# Designing a minibinder against NusB

The target is the transcription antitermination protein NusB from Pseudomonadota.

Target sequence: MGEQTVKNRNLKGGARSAARLGAVQALYQLEVADGSSPEAVAQEFLDHRLGKEIEGARYAKADRDFFRDLVIGASAERPTLDGYIAHALVKEWPLDRLETIVRAILRAGVYELRHRPDVPTNTIINEYVDVAHAFYQDDAPRFVNGVLDRLAKEIRPS

Starting binder: PRSERDRRISERDFEIFLRFFYFQKERFLDRHRIRNKGAAFRFFRSLASKFKRLFYSETPGLSRSEFFNYLFDLLEREFRAFLRENR

Backbone model:
Amino acid sequence: MGEQTVKNRNLKGGARSAARLGAVQALYQLEVADGSSPEAVAQEFLDHRLGKEIEGARYAKADRDFFRDLVIGASAERPTLDGYIAHALVKEWPLDRLETIVRAILRAGVYELRHRPDVPTNTIINEYVDVAHAFYQDDAPRFVNGVLDRLAKEIRPS
Amino acid sequence: PRSERDRRISERDFEIFLRFFYFQKERFLDRHRIRNKGAAFRFFRSLASKFKRLFYSETPGLSRSEFFNYLFDLLEREFRAFLRENR
Repeated sequence: MGEQTVKNRNLKGGARSAARLGAVQALYQLEVADGSSPEAVAQEFLDHRLGKEIEGARYAKADRDFFRDLVIGASAERPTLDGYIAHALVKEWPLDRLETIVRAILRAGVYELRHRPDVPTNTIINEYVDVAHAFYQDDAPRFVNGVLDRLAKEIRPS
Repeated sequence: PRSERDRRISERDFEIFLRFFYFQKERFLDRHRIRNKGAAFRFFRSLASKFKRLFYSETPGLSRSEFFNYLFDLLEREFRAFLRENR
């Protein structure tokens, strides 16, 4: 087993999956509430609202930086990300009619597709579909999959 | 209400907040390795009831974002209060 097994803590998810789940929730909070900055919300999550996979001594600085990048970066680029998402949606599904958590999932997913060429496309899509499964038992994960697959083809041709 | 930010919080908005809250509770308990599950259950059930009372009471003049600011501030205060009593 390699170095990632030495850092392994769970059968599934790991530190990066926990970071993605937390980032989606932070982006949801930042959209519905305007009382705190992206940096303040990210720090609150790092201190209290991420699982044991990302707490202090159990994760590397890189995993914390990954989480912060998702939250702060996606917040800073929101208009650009929303432009991509709106373009990929069908006409009857305007972006502002999506549920807030679904919108946060798509924003984080598009951000990662744009900024993490080192992460395979299918990994990104599967990770954010898994986040959708954490919140929904209906068609939402399938919808997320379809939208992110279309976006990946546009952002990462071939 | 003239904008999304200025209208009242809807029942759907609140339902989504409750899903968020239950996930945050579980992540919080996991992060801090809380062993007394009974105390945790009672505390967070009471907090969920408080959120519900706040939502179903009308508060004139609060926009959707102002109400969410209040809910998240309360959530943060209550998480910290729980840690002080259950460390």

All structures and outcomes here are computed predictions, untested by experiment.

Design 1. Introducing Arg5 to Leu, Phe17 to Val and Phe20 to Leu into the starting binder, the initial template, sharply lowers its predicted affinity. No reliable complex emerges. In the template, Arg5 pairs with target Asp34, Phe17 makes a backbone hydrogen bond to target Tyr28, and Phe20 rests against target Gln25, Tyr28 and Phe45. Losing a salt bridge and aromatic surface together may be too costly.

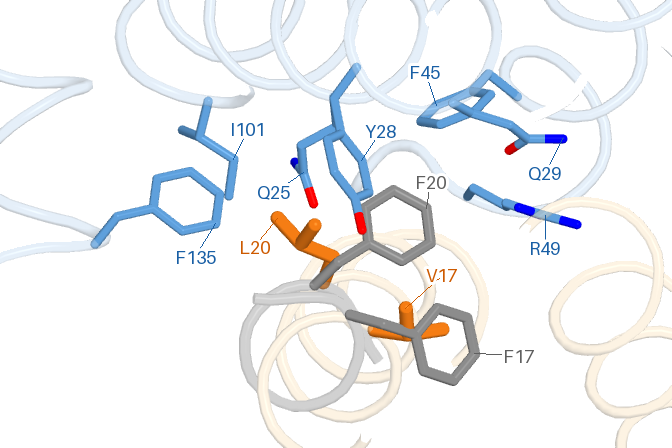
Phe20 to Leu and Phe17 to Val, overlaid on the template's pose near target Gln25, Tyr28 and Phe45, with old side chains gray, new ones orange and target residues blue. Only one of the repeated predictions is pictured each time, with dashes for its possible hydrogen bonds; the text counts only contacts that most of the models share.

Design 2. For Phe17 to Trp, Arg31 to Asp and Arg80 to Asn, the predicted binding outlook is strongly negative. The model cannot place this binder with confidence. In the template, Arg31 and Arg80 form salt bridges with target Glu55 and Glu44. Aspartate reverses one charge and asparagine removes the other, which probably suits these acidic partners poorly.

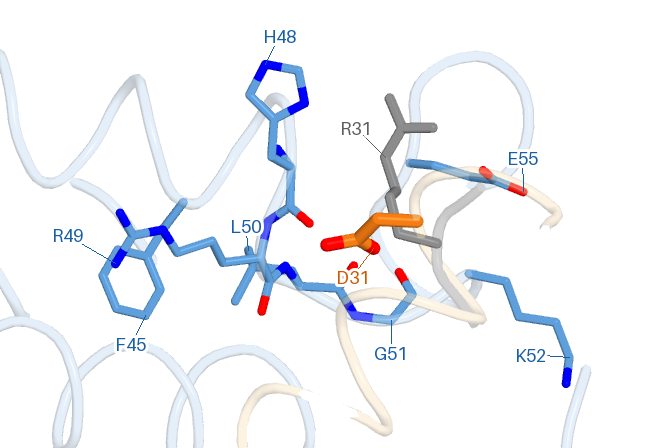
Arg31 to Asp, overlaid on the template's pose near target His48 and Glu55.

Design 3. Against NusB, Asp30 to Ser, Asn69 to Ala and Glu76 to Asp make for a much worse predicted binder. Ser30 gives up the salt bridge and backbone hydrogen bond to target Lys52. Ala69 cannot make asparagine's hydrogen bonds to the target loop at Asp34 and Gly35. Asp76 keeps the salt bridge to target Arg49, so the other two mutations are the likelier causes.

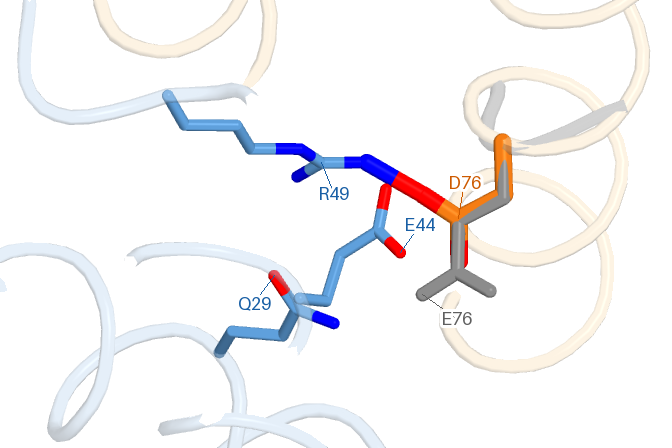
Glu76 to Asp beside target Glu44 and Arg49.

Design 4. With Gln24 to Trp, Phe72 to Tyr and Glu76 to Asp, predicted affinity improves over the template. Trp24, in the binder's first helix, keeps the hydrogen bond to target Gln25 and packs against that residue as well as Phe45 and Arg49. Its indole ring plausibly helps by combining a hydrogen bond donor with a broad surface. Binder Phe20 trades target Phe45 for Ile101 and Phe135. Tyr72 retains target Gln29 but loses Val32 and Ala33, while Asp76 keeps glutamate's partners. The credit cannot be divided, and all three mutations enter the template.

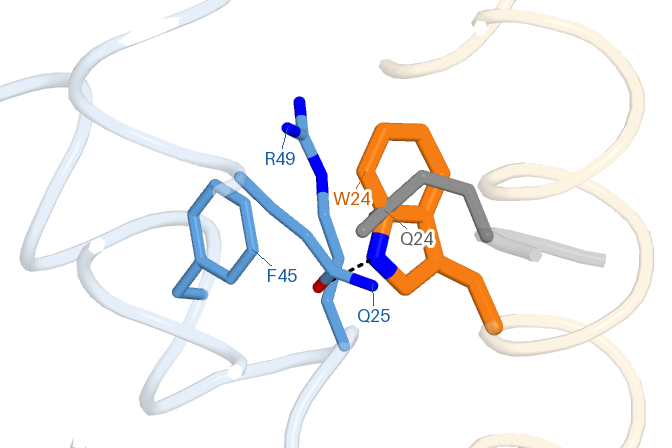
Gln24 to Trp beside target Gln25, Phe45 and Arg49.

Design 5. The mutant with Phe23 to Arg, Arg31 to Met and Phe79 to Tyr looks like a large step backward in predicted binding. It has no dependable pose. Arginine brings charge to where Phe23 lies against target Leu21 and Gln25, and tyrosine adds a hydroxyl near target His48. Methionine cannot reproduce Arg31's salt bridge to target Glu55 or its side-chain hydrogen bonding, a plausible part of the loss.

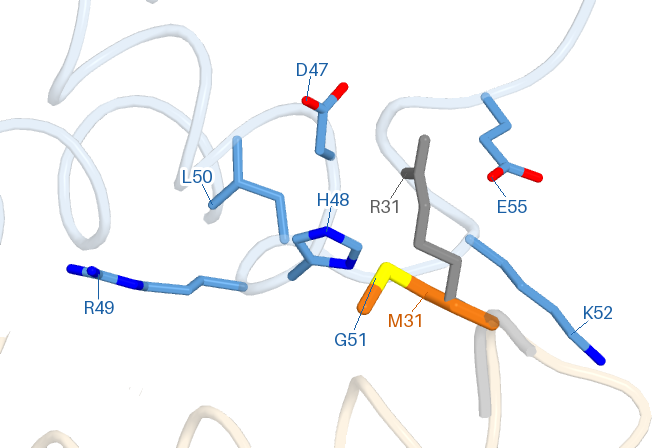
Arg31 to Met, overlaid on the template's pose near target Asp47 and Glu55.

Design 6. Introducing Asp13 to Glu, Arg19 to Lys and Phe23 to Met raises the predicted affinity. Lys19 hydrogen bonds to the backbone of target Ala134, where arginine used that of Phe135, and packs against Phe135. Met23 also settles on Phe135, leaving target Leu21 and Gln25. Two flexible chains may fit this aromatic ring well, though neither is tested alone. Glu13 loses the hydrogen bonds to target Tyr28, while binder Phe68 gains contact with that ring. This design becomes the template.

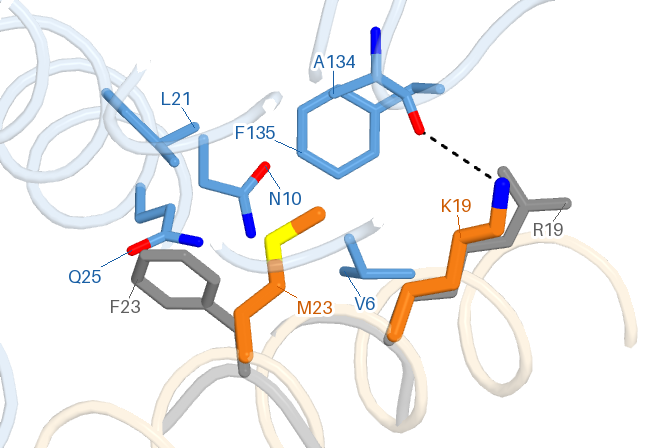
Phe23 to Met and Arg19 to Lys near target Leu21, Gln25, Ala134 and Phe135.

Design 7. The computed outlook for Lys19 to Phe, Arg33 to His and Phe68 to Trp is very poor. No convincing complex forms. Phenylalanine has no side-chain donor for the backbone of target Ala134, and tryptophan may crowd target Tyr28, Val32 and Ala33, where Phe68 sits. Any relief from removing Arg33's positive charge near target Lys52 does not compensate.

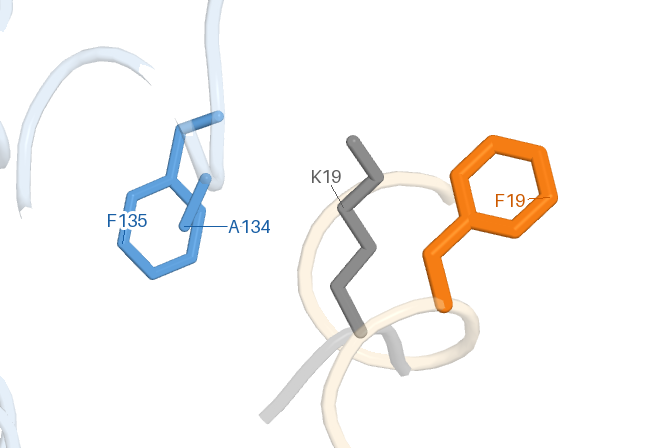
Lys19 to Phe, overlaid on the template's pose beside target Ala134 and Phe135.

Design 8. Trp24 to Gln, Asp30 to Lys and Arg80 to His make for a far weaker binder in the model. Gln24 retains only target Arg49, losing Gln25 and Phe45. Lys30 no longer holds target Lys52, whose charge it now shares, and His80 exchanges the salt bridge with target Glu44 for contact with His48. The result fits a useful role for Trp24 without isolating it.

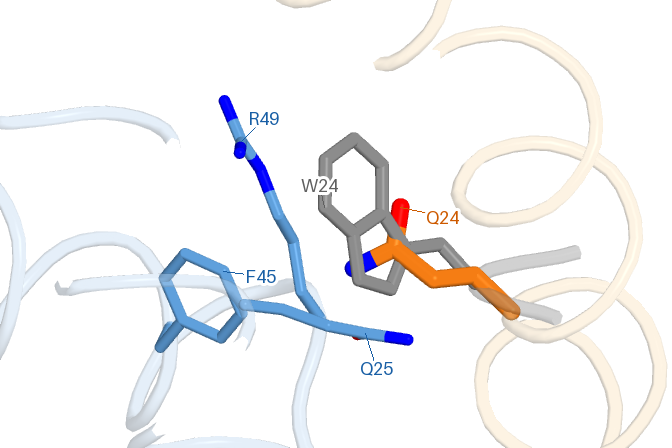
Trp24 to Gln beside target Gln25, Phe45 and Arg49.

Design 9. With Arg12 to Leu, Arg27 to Trp and Phe68 to Met, predicted affinity falls far below the template's. The binder's placement becomes uncertain. Leucine cannot keep Arg12's salt bridge to target Glu99, a rigid indole may fit badly where Arg27 lies along target Arg49 and Leu50, and methionine removes the ring beside target Tyr28.

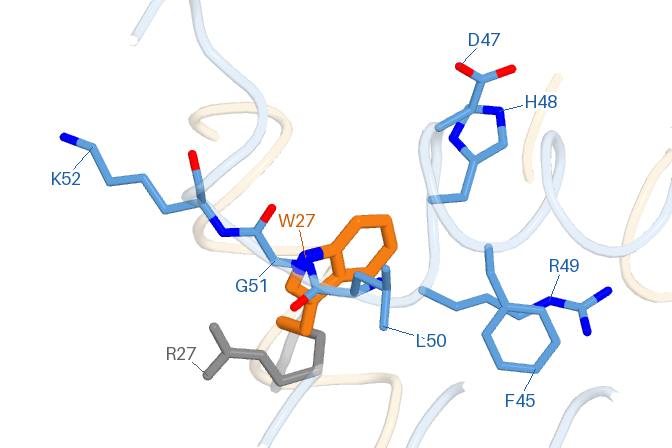
Arg27 to Trp, overlaid on the template's pose near target Arg49 and Leu50.

Design 10. The Lys25 to Tyr, His32 to Ser and Asn69 to Tyr mutant looks like a major predicted setback. The model settles on no pose. Lys25 has no steady target partner, so the other mutations are easier to suspect. Serine may be too short for His32's hydrogen bonds to target Asp47 and His48, and tyrosine is unlikely to reproduce Asn69's bonds to target Asp34 and Gly35.

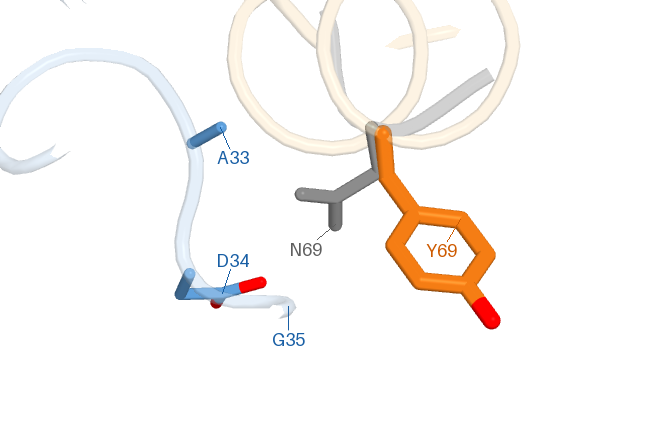
Asn69 to Tyr, overlaid on the template's pose beside target Ala33, Asp34 and Gly35.

Design 11. Introducing Phe20 to Gln, Phe68 to Leu and Phe79 to Tyr greatly lowers the expected affinity. Gln20 keeps target Gln25 and Phe135 but loses Tyr28 and Ile101. Leu68 reaches only target Val32, and Tyr79 lets go of target His48. The binder shifts, and its Arg31, His32 and Asn69 each lose a hydrogen bond. The two rings flanking target Tyr28 may help hold the whole interface in register.

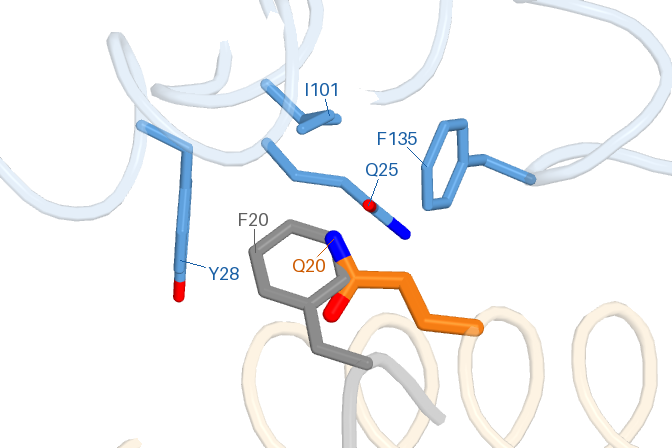
Phe20 to Gln among target Gln25, Tyr28, Ile101 and Phe135.

Design 12. For Arg33 to Tyr, Phe68 to Ile and Asn69 to Tyr, the modelled binding outlook is strongly unfavorable. No trustworthy pose results. In the template, neighbors Phe68 and Asn69 in the third helix grip the target from Val32 to Gly35, and changing both probably disrupts packing and hydrogen bonding together. Removing Arg33's charge near target Lys52 again brings no rescue.

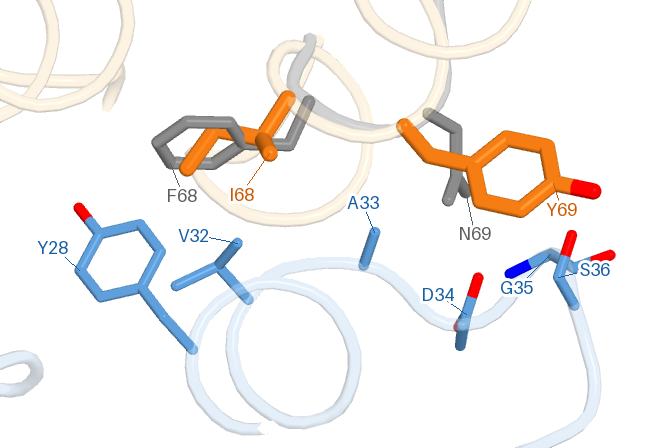
Asn69 to Tyr and Phe68 to Ile, overlaid on the template's pose near target Tyr28 and Val32 through Gly35.

Design 13. Against the target, Arg27 to Gln, Arg31 to Ile and Phe68 to Leu yield a much poorer predicted binder. Gln27 only grazes target Arg49 and Leu50. Ile31 lies against target His48, Leu50 and Gly51 but cannot donate arginine's hydrogen bonds to the backbone of Leu46 and Asp47. Binder Asp30 and His32 lose hydrogen bonds too, and Leu68 again reaches only target Val32. Nonpolar contact at position 31 seems a poor substitute for polar anchoring.

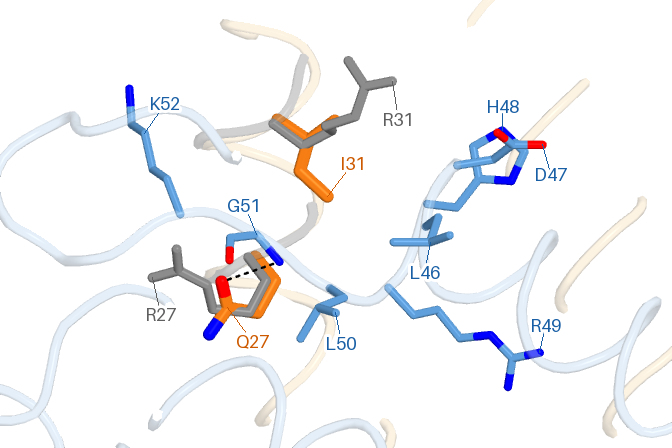
Arg31 to Ile and Arg27 to Gln along target Leu46 through Lys52.

Design 14. With Phe20 to Ser, Glu26 to Lys and Asp30 to Leu, computed affinity is lower than the template's. Ser20 hydrogen bonds to target Gln25 but leaves Tyr28, Ile101 and Phe135. Leu30 loses target Lys52, binder His32 loses its hydrogen bonds, and position 26 has no steady partner either way. Binder Ile16 picks up target Ile101 and Phe135, which may explain why this drop is milder than with other Phe20 replacements.

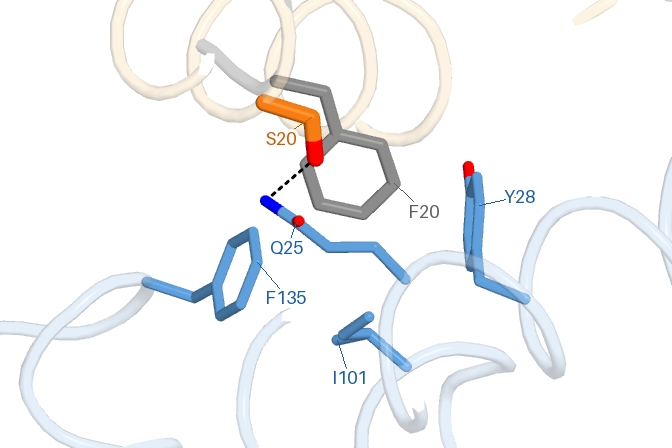
Phe20 to Ser among target Gln25, Tyr28, Ile101 and Phe135.

Design 15. The mutant with Arg12 to Ile, Asp30 to Glu and Asp76 to Gly looks far worse in predicted binding. The complex cannot be modelled confidently. Isoleucine and glycine cannot form the salt bridges to target Glu99 and Arg49, and glycine may also loosen the third helix. The conservative change at position 30 cannot be judged separately.

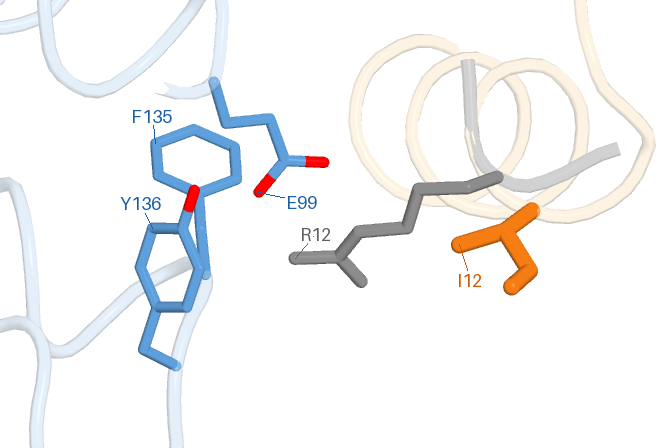
Arg12 to Ile, overlaid on the template's pose near target Glu99.

Design 16. Introducing Glu26 to Tyr, Phe28 to Ser and Asp76 to His steeply reduces predicted affinity. The binder adopts a different pose, with Tyr26 against target Glu3, Val6 and Lys7. Ser28 loses target His48, and His76 trades the Arg49 salt bridge for hydrogen bonds to the backbone of target His48 and Arg49. The new contacts apparently do not repay the loss of the original arrangement.

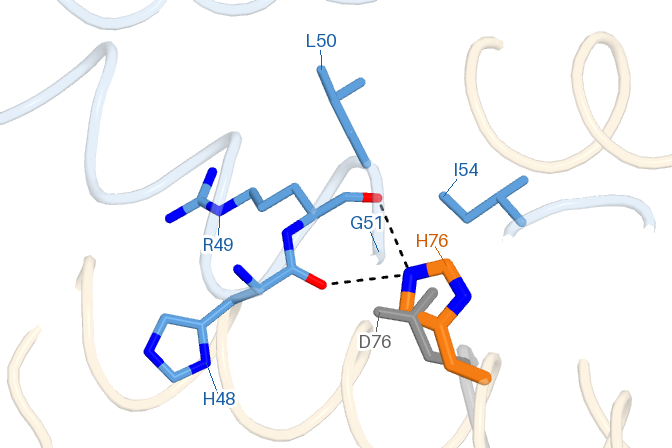
Asp76 to His near target His48 and Arg49, with the template laid onto the mutant's pose.

Design 17. The predicted outlook for Lys25 to Leu, Leu75 to Arg and Leu83 to Arg is decidedly negative. No clear pose is found. Lys25 has no steady target contact and the leucines only brush target Arg49 and His48, so lost contacts explain little. The arginines might repel target Arg49 or disturb the binder's own packing.

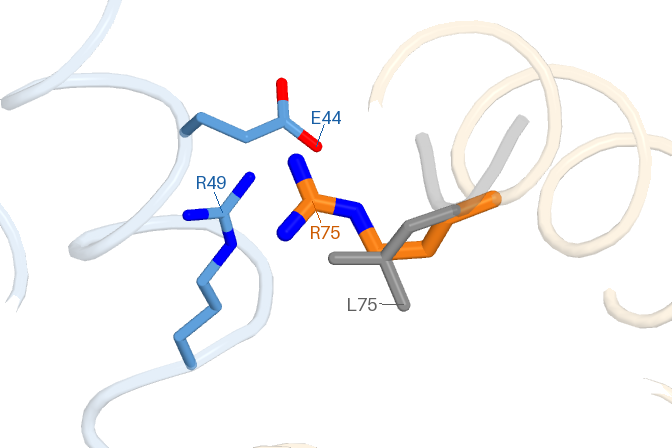
Leu75 to Arg, overlaid on the template's pose near target Glu44 and Arg49.

Design 18. Phe20 to Met, Arg64 to Leu and Ser65 to Asp make for a far worse predicted binder. Its position on the target is unresolved. Methionine lacks the ring that spans target Gln25, Tyr28, Ile101 and Phe135. Leucine cannot keep Arg64's hydrogen bond to target Thr100, and Asp65 may bring a like charge near target Asp34.

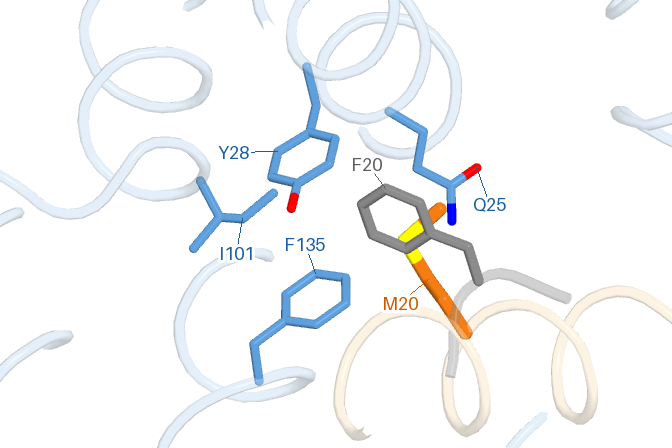
Phe20 to Met, overlaid on the template's pose among target Gln25, Tyr28, Ile101 and Phe135.

The best overall is design 6, which carries Asp13 to Glu, Arg19 to Lys, Phe23 to Met, Gln24 to Trp, Phe72 to Tyr and Glu76 to Asp. Its interface is modelled confidently, and it is predicted to bind far better than the starting binder.

Final binder: PRSERDRRISEREFEIFLKFFYMWKERFLDRHRIRNKGAAFRFFRSLASKFKRLFYSETPGLSRSEFFNYLYDLLDREFRAFLRENR

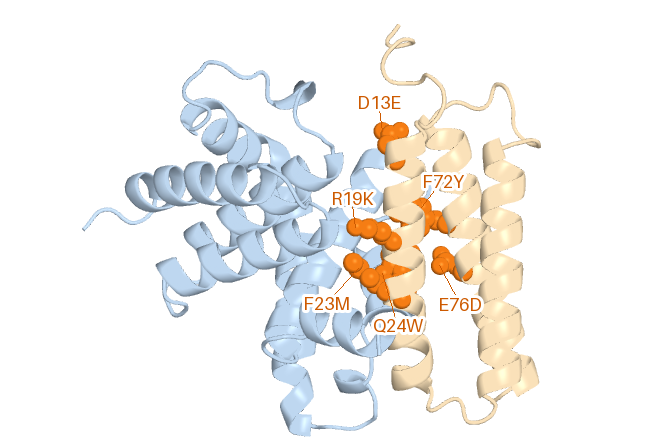
The final complex, with the target pale blue, the binder pale orange and side chains that differ from the start as orange spheres.

Because the mutations come in groups, preferences at individual positions remain inferences. The predictions favor an aromatic center: binder Phe20 and Phe68 around target Tyr28, and Trp24 against target Gln25, Phe45 and Arg49. Beside it, they favor flexible Lys19 and Met23 on target Phe135.

Around that center, they favor polar side chains matched to their partners. Binder Arg12 and Arg80 pair with target Glu99 and Glu44, and an acid at position 76 pairs with target Arg49. Binder Asp30, Arg31 and His32 hydrogen bond to the target backbone at Leu46, Asp47 and Lys52, while Asn69 holds the target's Asp34 and Gly35 loop.

The predictions disfavor designs that replace Phe20 or Phe68, even with other hydrophobic residues, that remove or reverse the paired charges, or that exchange the hydrogen bonding side chains for nonpolar ones.